Scientist: The target is an SGNH/GDSL hydrolase family protein from Actinomycetes: MIRRAHDHGLQALGATILPFEGDSLGFYTPEREAARQALNRWIRTSGAYDGVVDFDAAVRDPQHPGRLLAAYDSGDGLHPNDAGMAAMAQAFPLKLLRR

The starting nanobody, numbered sequentially along its chain, is: EVQLVESGGGLVQPGGSLRLSCAASGRTFSTYNMAWFRQAPGQEREFVAGISQTGYFTLYADSVRGRFTNSRDNSKNTLYLQMNSLRAEDTAVYYCAALGGDDVRRTFEAENMDYWGQGTLVTVSS

Predicted complex (target, then binder):
Amino acid sequence: MIRRAHDHGLQALGATILPFEGDSLGFYTPEREAARQALNRWIRTSGAYDGVVDFDAAVRDPQHPGRLLAAYDSGDGLHPNDAGMAAMAQAFPLKLLRR
Amino acid sequence: EVQLVESGGGLVQPGGSLRLSCAASGRTFSTYNMAWFRQAPGQEREFVAGISQTGYFTLYADSVRGRFTNSRDNSKNTLYLQMNSLRAEDTAVYYCAALGGDDVRRTFEAENMDYWGQGTLVTVSS
């Protein structure tokens, strides 16, 4: 059974995909944002993972969820700065994984 | 000291849904990782779901993942458990529990929890 992969003591972790609206590379499109939201919804709720780390929620602008929070943006709309990296580290407390 | 009070338990048919709440009193809720445990008669207390201080990390027991959703609202000092697709084997007293965030080696084990609520009974029966 595919469910039996977890019978071997392995934990499967999912992580949500960070927002990239306004990225300096011009990668963003509304279609790509819709795909990101759909995949993140699946990651959060599908039951495919023993645990989920919601990096998207941790670093996004709550008023503009397709963007990094300005305080966390390195300046290119894509990569978190030091504060954003600290927020991501806070979102993923490694000590809890040994369950 | 933290006091935890569960609510939302009750009788529900198989396939049904319930939402449990855990109200925390005190000013330390946001400093705790939180968990749900359950205990059926004659059984040891078992882990159901865990959630980090910020709410951004969640962890589930195999038996409930995909059916149960753990969440928290730190502005309301409240932990939630949304239980969908309930089964007879989910019948138990459900406890919320708090685990201090400063312990590097502590995991979501019953013996590690610092505080416990009184429990709320969930009965899944046709």

Colleague: Every structure and outcome here is a computed prediction of the interface, not a laboratory measurement.

Scientist: I'm tempted to drop T58G, in CDR2. Would that mean missing a better binder?

Colleague: No, it's predicted to bind about the same. Thr58 hydrogen-bonds to the target's Val52 backbone to backbone, and glycine keeps that bond, which needs no side chain. The starting design remains the parent sequence.

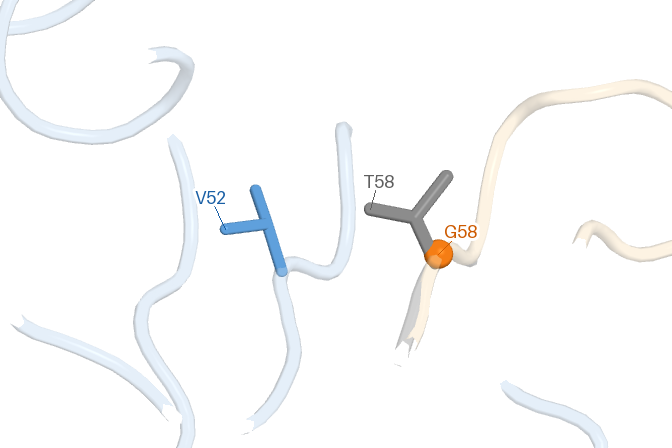
T58G beside the target's Val52, with the old side chain gray, the new residue orange and the target blue. Only one of the repeated predictions is pictured each time, with dashes for its possible hydrogen bonds; the discussion ignores those that don't recur across predictions.

Scientist: Is its neighbor L59F a gain-of-affinity substitution?

Colleague: No, predicted affinity falls sharply. Leu59 rests against the target's Asp50 and Arg99, and with phenylalanine the model finds no reliable binding arrangement. The rigid ring may be too bulky there.

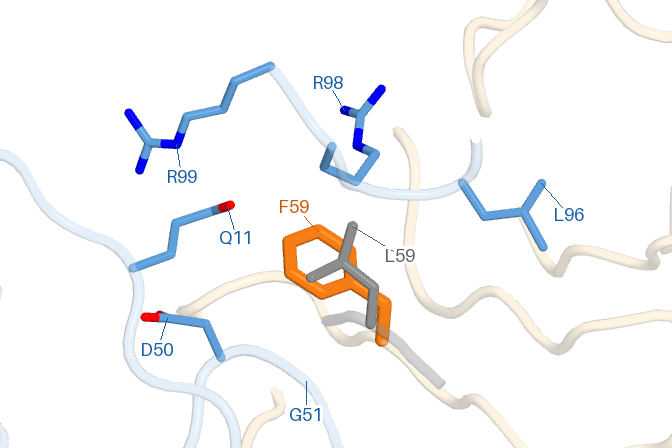
L59F near the target's Asp50, Gly51 and Arg99.

Scientist: Is D103Q, in CDR3, bad news for binding?

Colleague: Neither good nor bad, by the prediction. Asp103 only grazes the target's Lys95, and glutamine makes no lasting contact, so the charge seems to contribute little in this pose.

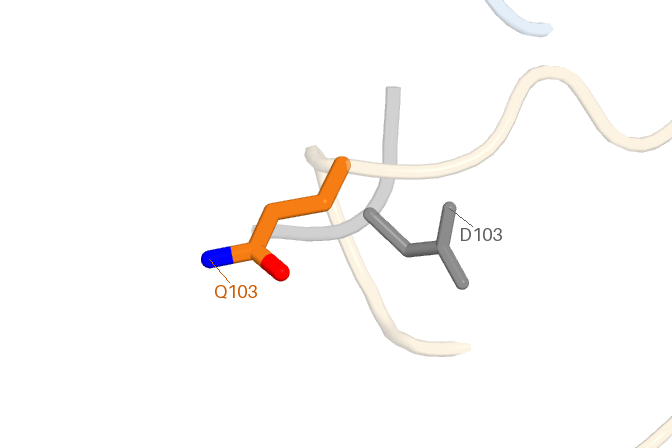
D103Q, with no target residue near enough to draw.

Scientist: If we introduced V104I, should we expect the binder to improve?

Colleague: No, expect no meaningful change. Val104 just brushes the target's Lys95, and isoleucine, though one carbon larger, finds no steady partner.

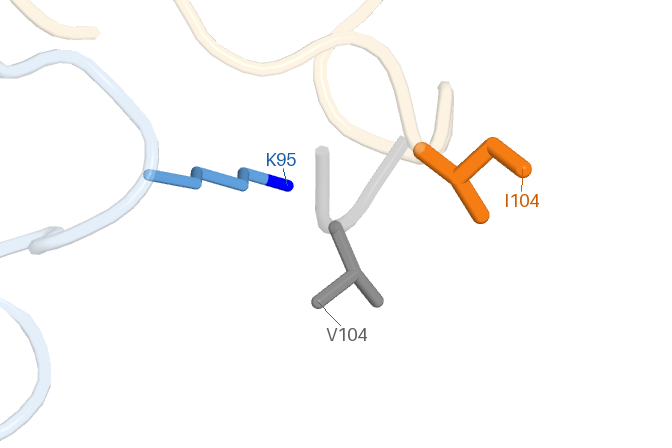
V104I near the target's Lys95.

Scientist: Would I miss a better binder by skipping the smaller V104A?

Colleague: No, modelled binding is about level again. Alanine skims the target's Lys95 and Arg98. Since neither growing nor shrinking it matters, position 104 appears to be peripheral.

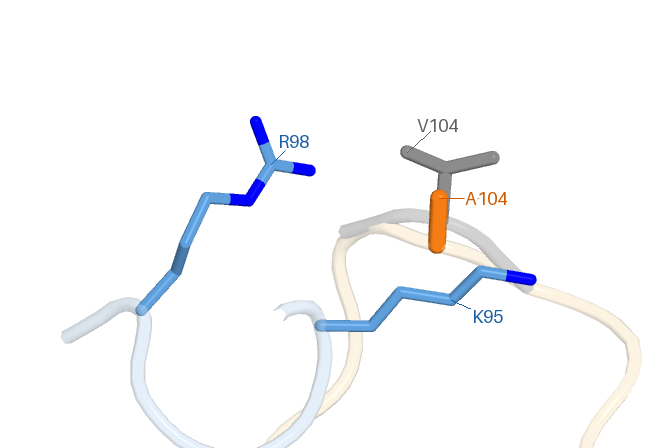
V104A near the target's Lys95 and Arg98.

Scientist: Does F108W, further along CDR3, gain affinity?

Colleague: No, it reduces predicted affinity. Phe108 makes a hydrophobic contact with the target's Leu96, whereas the tryptophan variant has no convincing placement. The larger ring system may not fit the same space.

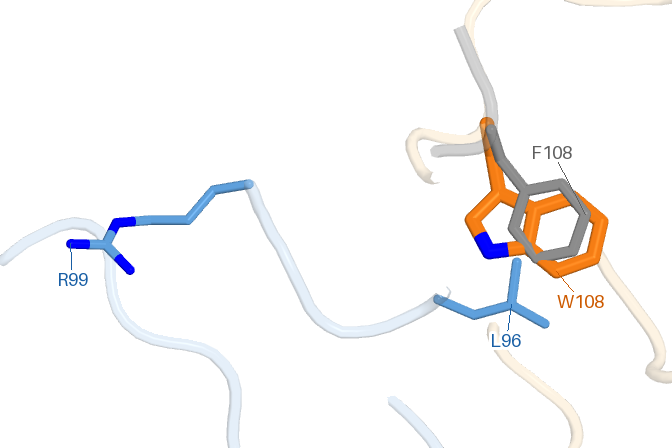
F108W near the target's Leu96 and Arg99.

Scientist: Is R106P together with T107V bad news?

Colleague: No, the pair is predicted to be neutral. Arg106 grazes the target's Lys95 and Leu96, while Thr107 leans on its Arg98. In the variant, Pro106 takes over Arg98, Val107 brushes Leu96, and the binder's Phe108 loses Leu96. This looks like an even trade, and the parent sequence stays as it is.

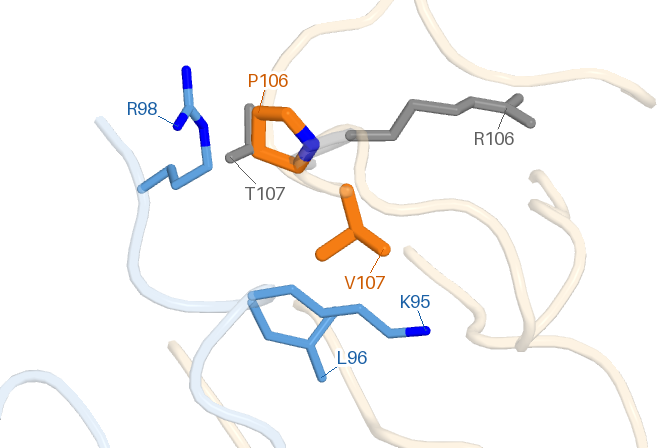
R106P and T107V near the target's Lys95, Leu96 and Arg98, with the old binder overlaid on the new pose.

Scientist: Back in CDR2, should we expect improvement from F57L with T58S?

Colleague: Yes, improvement is expected, and this becomes the parent sequence. Phe57 lies on a hydrophobic patch formed by the target's Val52, Val53, Phe92, Pro93, Leu96 and Leu97. Leucine keeps all but Val52 and Phe92, and Ser58 preserves the backbone bond to Val52. The binder's framework Arg65 gains contacts with the target's Gly47 and Tyr49, including a bond to the Tyr49 backbone. Smaller side chains may let CDR2 settle more comfortably, but neither change can take the credit alone.

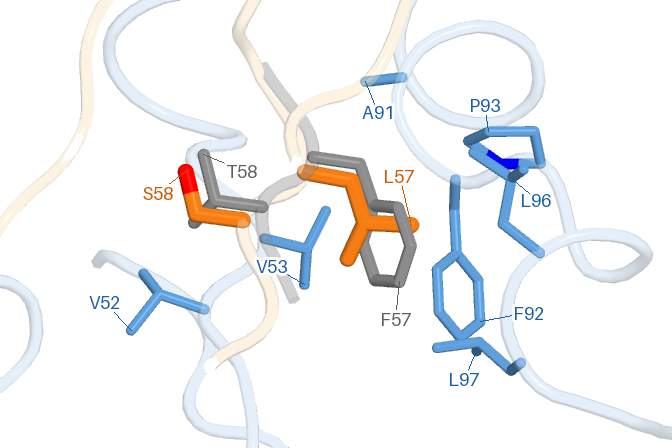
F57L and T58S with the target's Val52, Val53, Phe92, Pro93, Leu96 and Leu97.

Scientist: I'm tempted to leave out Y56D. Would I miss anything?

Colleague: No, drop it; predicted binding declines steeply. Tyr56 forms a backbone bond with the target's Asp54 and covers its helical Ala57, Ala58 and Ala91. With aspartate, no dependable complex emerges. Likely reasons are the loss of the ring from that nonpolar surface and a new negative charge near Asp54.

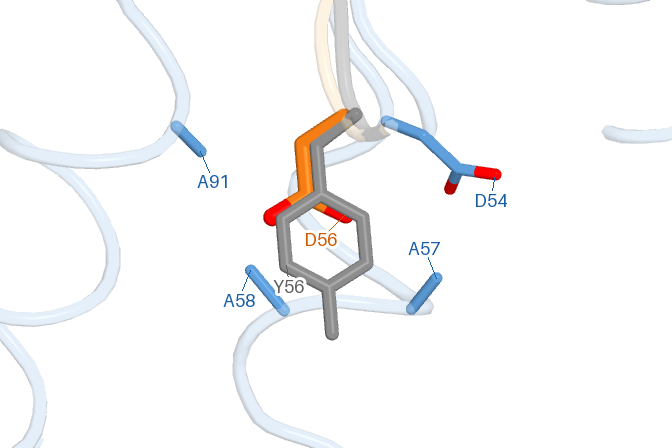
Y56D with the target's Asp54, Ala57, Ala58 and Ala91.

Scientist: Does L59N raise affinity?

Colleague: No, computed affinity is far lower. In this parent sequence Leu59 touches the target's Leu97, and the asparagine variant doesn't dock reliably. Asparagine is near leucine in size but polar. Taken with the phenylalanine result, that suggests the position needs both nonpolar character and the right shape.

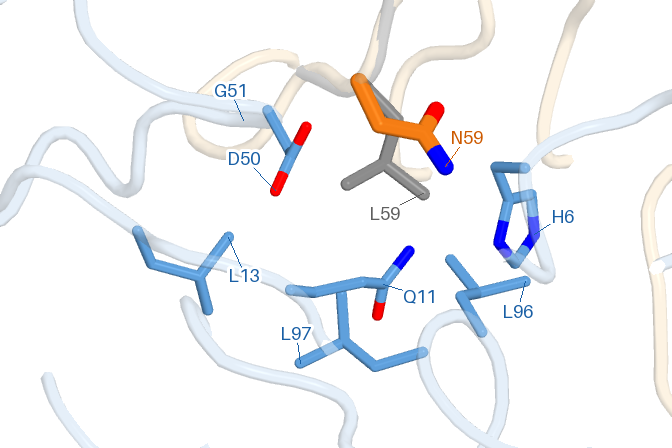
L59N near the target's Asp50, Leu96 and Leu97, with the variant overlaid on the earlier design's pose.

Scientist: Would F108K be bad news?

Colleague: No, the prediction is good news, and it's carried into the parent sequence. The nanobody shifts on the target. Where Phe108 met the target's Leu96, lysine reaches a loop, lying against His8 and hydrogen-bonding to the Gly9 backbone. The binder's Asp102 gains a salt bridge to Lys95, its Arg105 moves onto Leu96, and its Leu57 regains Phe92. In exchange, the binder's Asn33 lets go of Leu96, and its Ser52 and Leu57 leave Pro93. The benefit probably comes from this whole rearrangement.

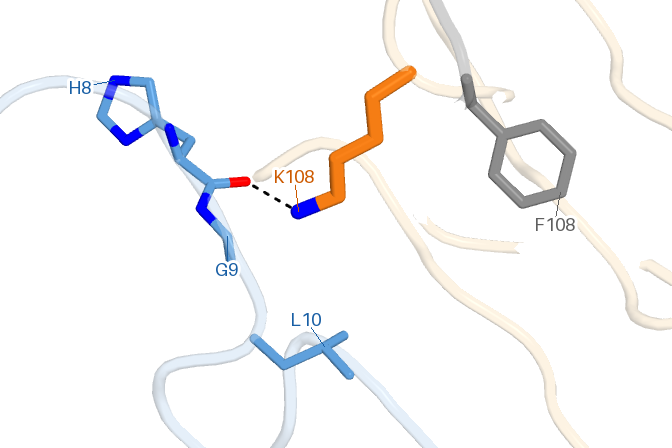
F108K with the target's His8, Gly9 and Leu10, with the old binder overlaid on the new pose.

Scientist: If we added T54S, in CDR2, would the binder improve?

Colleague: No, expect essentially no difference. Thr54 is only in glancing contact with the target's Gln90 and Ala91. Serine lacks the methyl group and loses that touch, apparently at no cost.

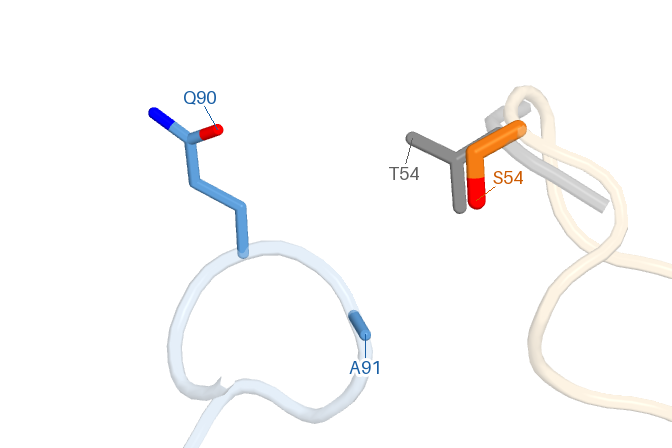
T54S near the target's Gln90 and Ala91.

Scientist: Would dropping R105Y, in CDR3, cost us a better binder?

Colleague: No, it's modelled to bind about as well. Arg105 lies against the target's Leu96 but close to its Arg99, another positive charge. Tyrosine removes that pairing, keeps Leu96 and adds the target's Gln11, while the binder's Asp103 gains a salt bridge to Arg99. The contacts don't explain why this brings no gain, and Arg105 stays for now.

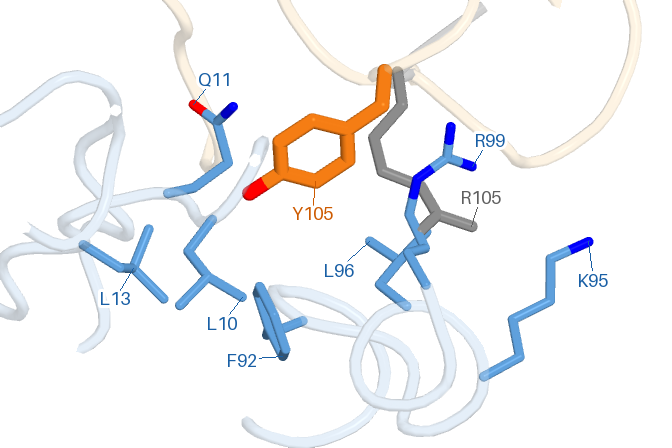
R105Y with the target's Gln11, Leu96 and Arg99.

Scientist: Is R105L combined with K108L a gain in affinity?

Colleague: No, predicted affinity drops a long way, and the pose moves again. Leu105 has no stable contact where arginine had the target's Leu96. Leu108 merely brushes Leu96, giving up lysine's hold on the target's His8 and Gly9. The binder's Asp102 also loses its salt bridge to Lys95. This variant alone can't tell us which change is responsible.

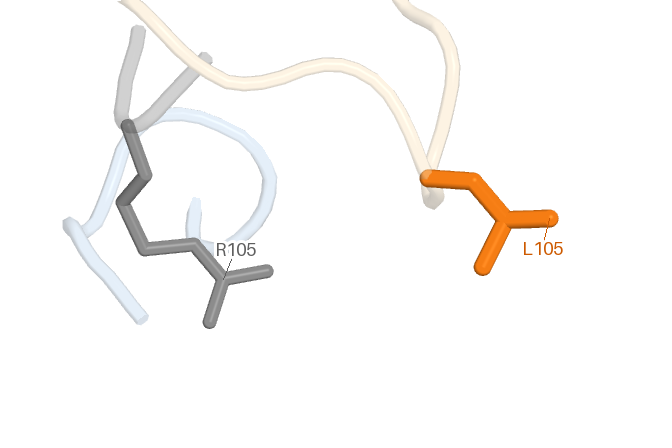
R105L, with the old binder overlaid on the new pose and no target residue near enough to draw.

Scientist: Is R105A bad news?

Colleague: Yes, modelled binding weakens. Alanine removes the positive charge near the target's Arg99, but it also loses the contact with Leu96. The position seems to need enough length to reach that leucine.

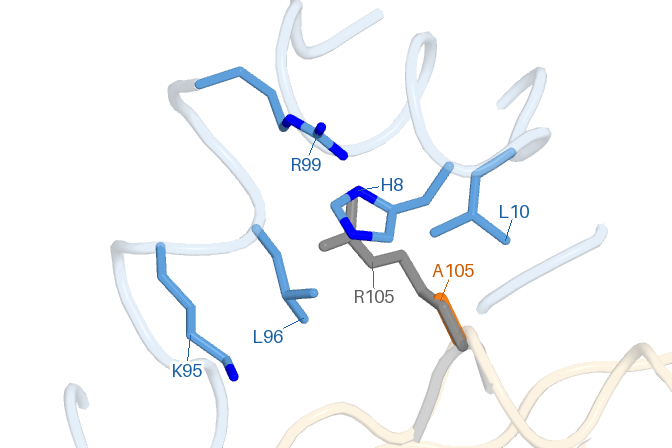
R105A near the target's Leu10, Leu96 and Arg99.

Scientist: Should we expect improvement from R105L on its own?

Colleague: Yes, expect better binding, so it joins the parent sequence. Leucine keeps arginine's contact with the target's Leu96, adds its Leu10, and puts no charge near Arg99. A medium aliphatic side chain plausibly fits these two leucines better than short alanine or bulky tyrosine. This also points to K108L as the trouble in the earlier pair.

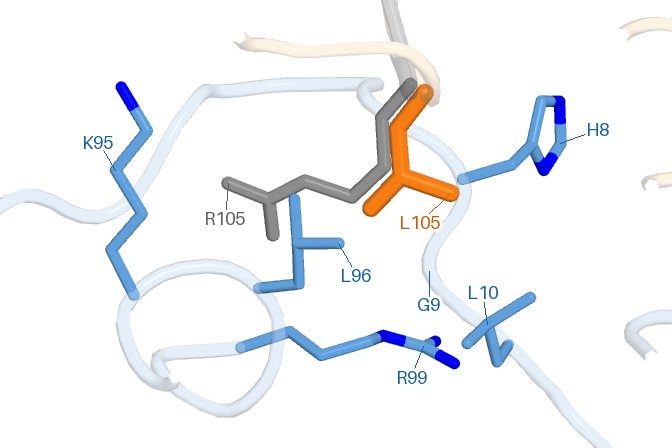
R105L with the target's Leu10, Leu96 and Arg99.

Scientist: I'm tempted to drop Y56W with L105Y. Would I be passing up a better binder?

Colleague: No, drop it; predicted binding is far poorer, with no trustworthy pose. The pair replaces Tyr56 on the target's three alanines and Leu105 on its Leu10 and Leu96. Tyrosine at 105 was tolerated earlier, though it only matched arginine, so I suspect tryptophan's bulk at 56 more. The two effects aren't separated, however.

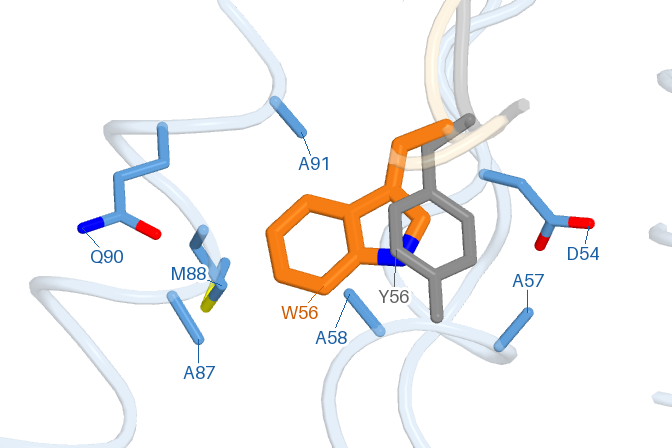
Y56W with the target's Asp54, Ala57, Ala58 and Ala91.

Scientist: Does D103Q gain affinity in the current parent sequence?

Colleague: No, this time it reduces predicted affinity. Asp103 lightly touches the target's Lys95 and Leu96, and glutamine keeps only the touch on Leu96. The binder's Asp62 also comes near the like-charged Asp50 of the target. A negative charge near Lys95 may matter more since the pose shifted, though such faint contacts are thin evidence.

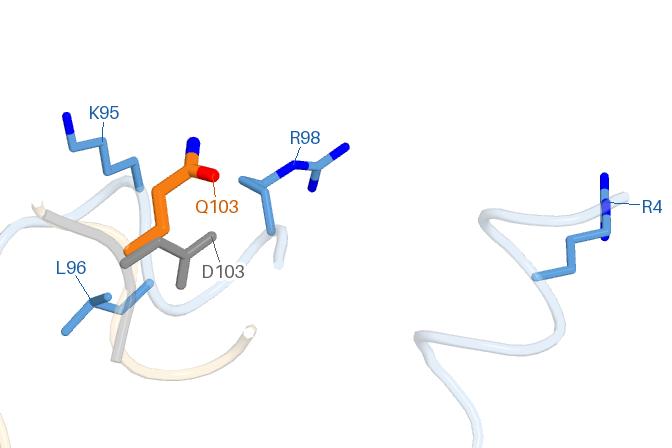
D103Q near the target's Lys95, Leu96 and Arg98.

Scientist: Is D102E with K108S bad news?

Colleague: Yes, the predicted loss is large. Asp102 forms a salt bridge with the target's Lys95, but the longer glutamate only grazes it. Lys108 bonds to the target's Gly9 backbone, while serine makes no steady contact, presumably for lack of reach. Both polar links go at once, so the blame can't be divided.

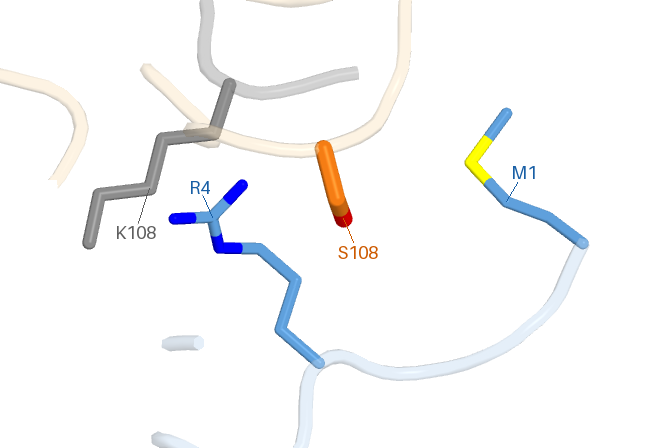
K108S near the target's Met1 and Arg4, with the old binder overlaid on the new pose.

Scientist: So which design comes out best overall?

Colleague: The one carrying F57L, T58S, R105L and K at position 108 from F108K. It's predicted to bind far better than the start, although the modelled interface is only moderately confident. Its sequence is: EVQLVESGGGLVQPGGSLRLSCAASGRTFSTYNMAWFRQAPGQEREFVAGISQTGYLSLYADSVRGRFTNSRDNSKNTLYLQMNSLRAEDTAVYYCAALGGDDVLRTKEAENMDYWGQGTLVTVSS

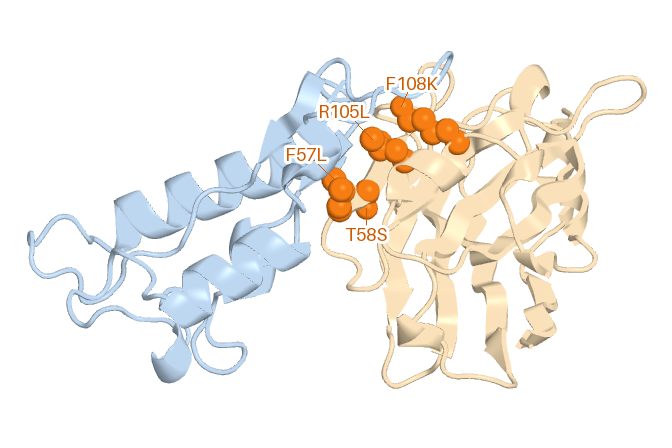
The final complex, with the target pale blue, the binder pale orange and the side chains that differ from the start as orange spheres.

Scientist: What does this target want from a binder?

Colleague: The predictions favor backbone pairing along the target's Asp50 to Asp54 stretch. The binder's Tyr56, Ser58 and Tyr60 bond to Asp54, Val52 and Asp50 respectively, and its Arg65 bonds to the backbone of the target's Gly47, Ala48 and Tyr49. Around that pairing, they favor tyrosine at 56 over the target's alanines, leucine at 57 against its Val53 and Phe92, a small residue at 58, and leucine retained at 59.

In CDR3, they favor a medium hydrophobic residue at 105 for the target's Leu10 and Leu96, a long hydrogen-bond donor such as lysine at 108 for its Gly9, and aspartate at 102 for its Lys95. Aspartate at 103 is also worth keeping in this pose, while binder positions 54 and 104 looked tolerant where tried.

They argue against aspartate at 56, phenylalanine or asparagine at 59, alanine at 105, and tryptophan at 108. Tryptophan at 56, glutamate at 102, and leucine or serine at 108 are suspect too, though each appears only alongside another change.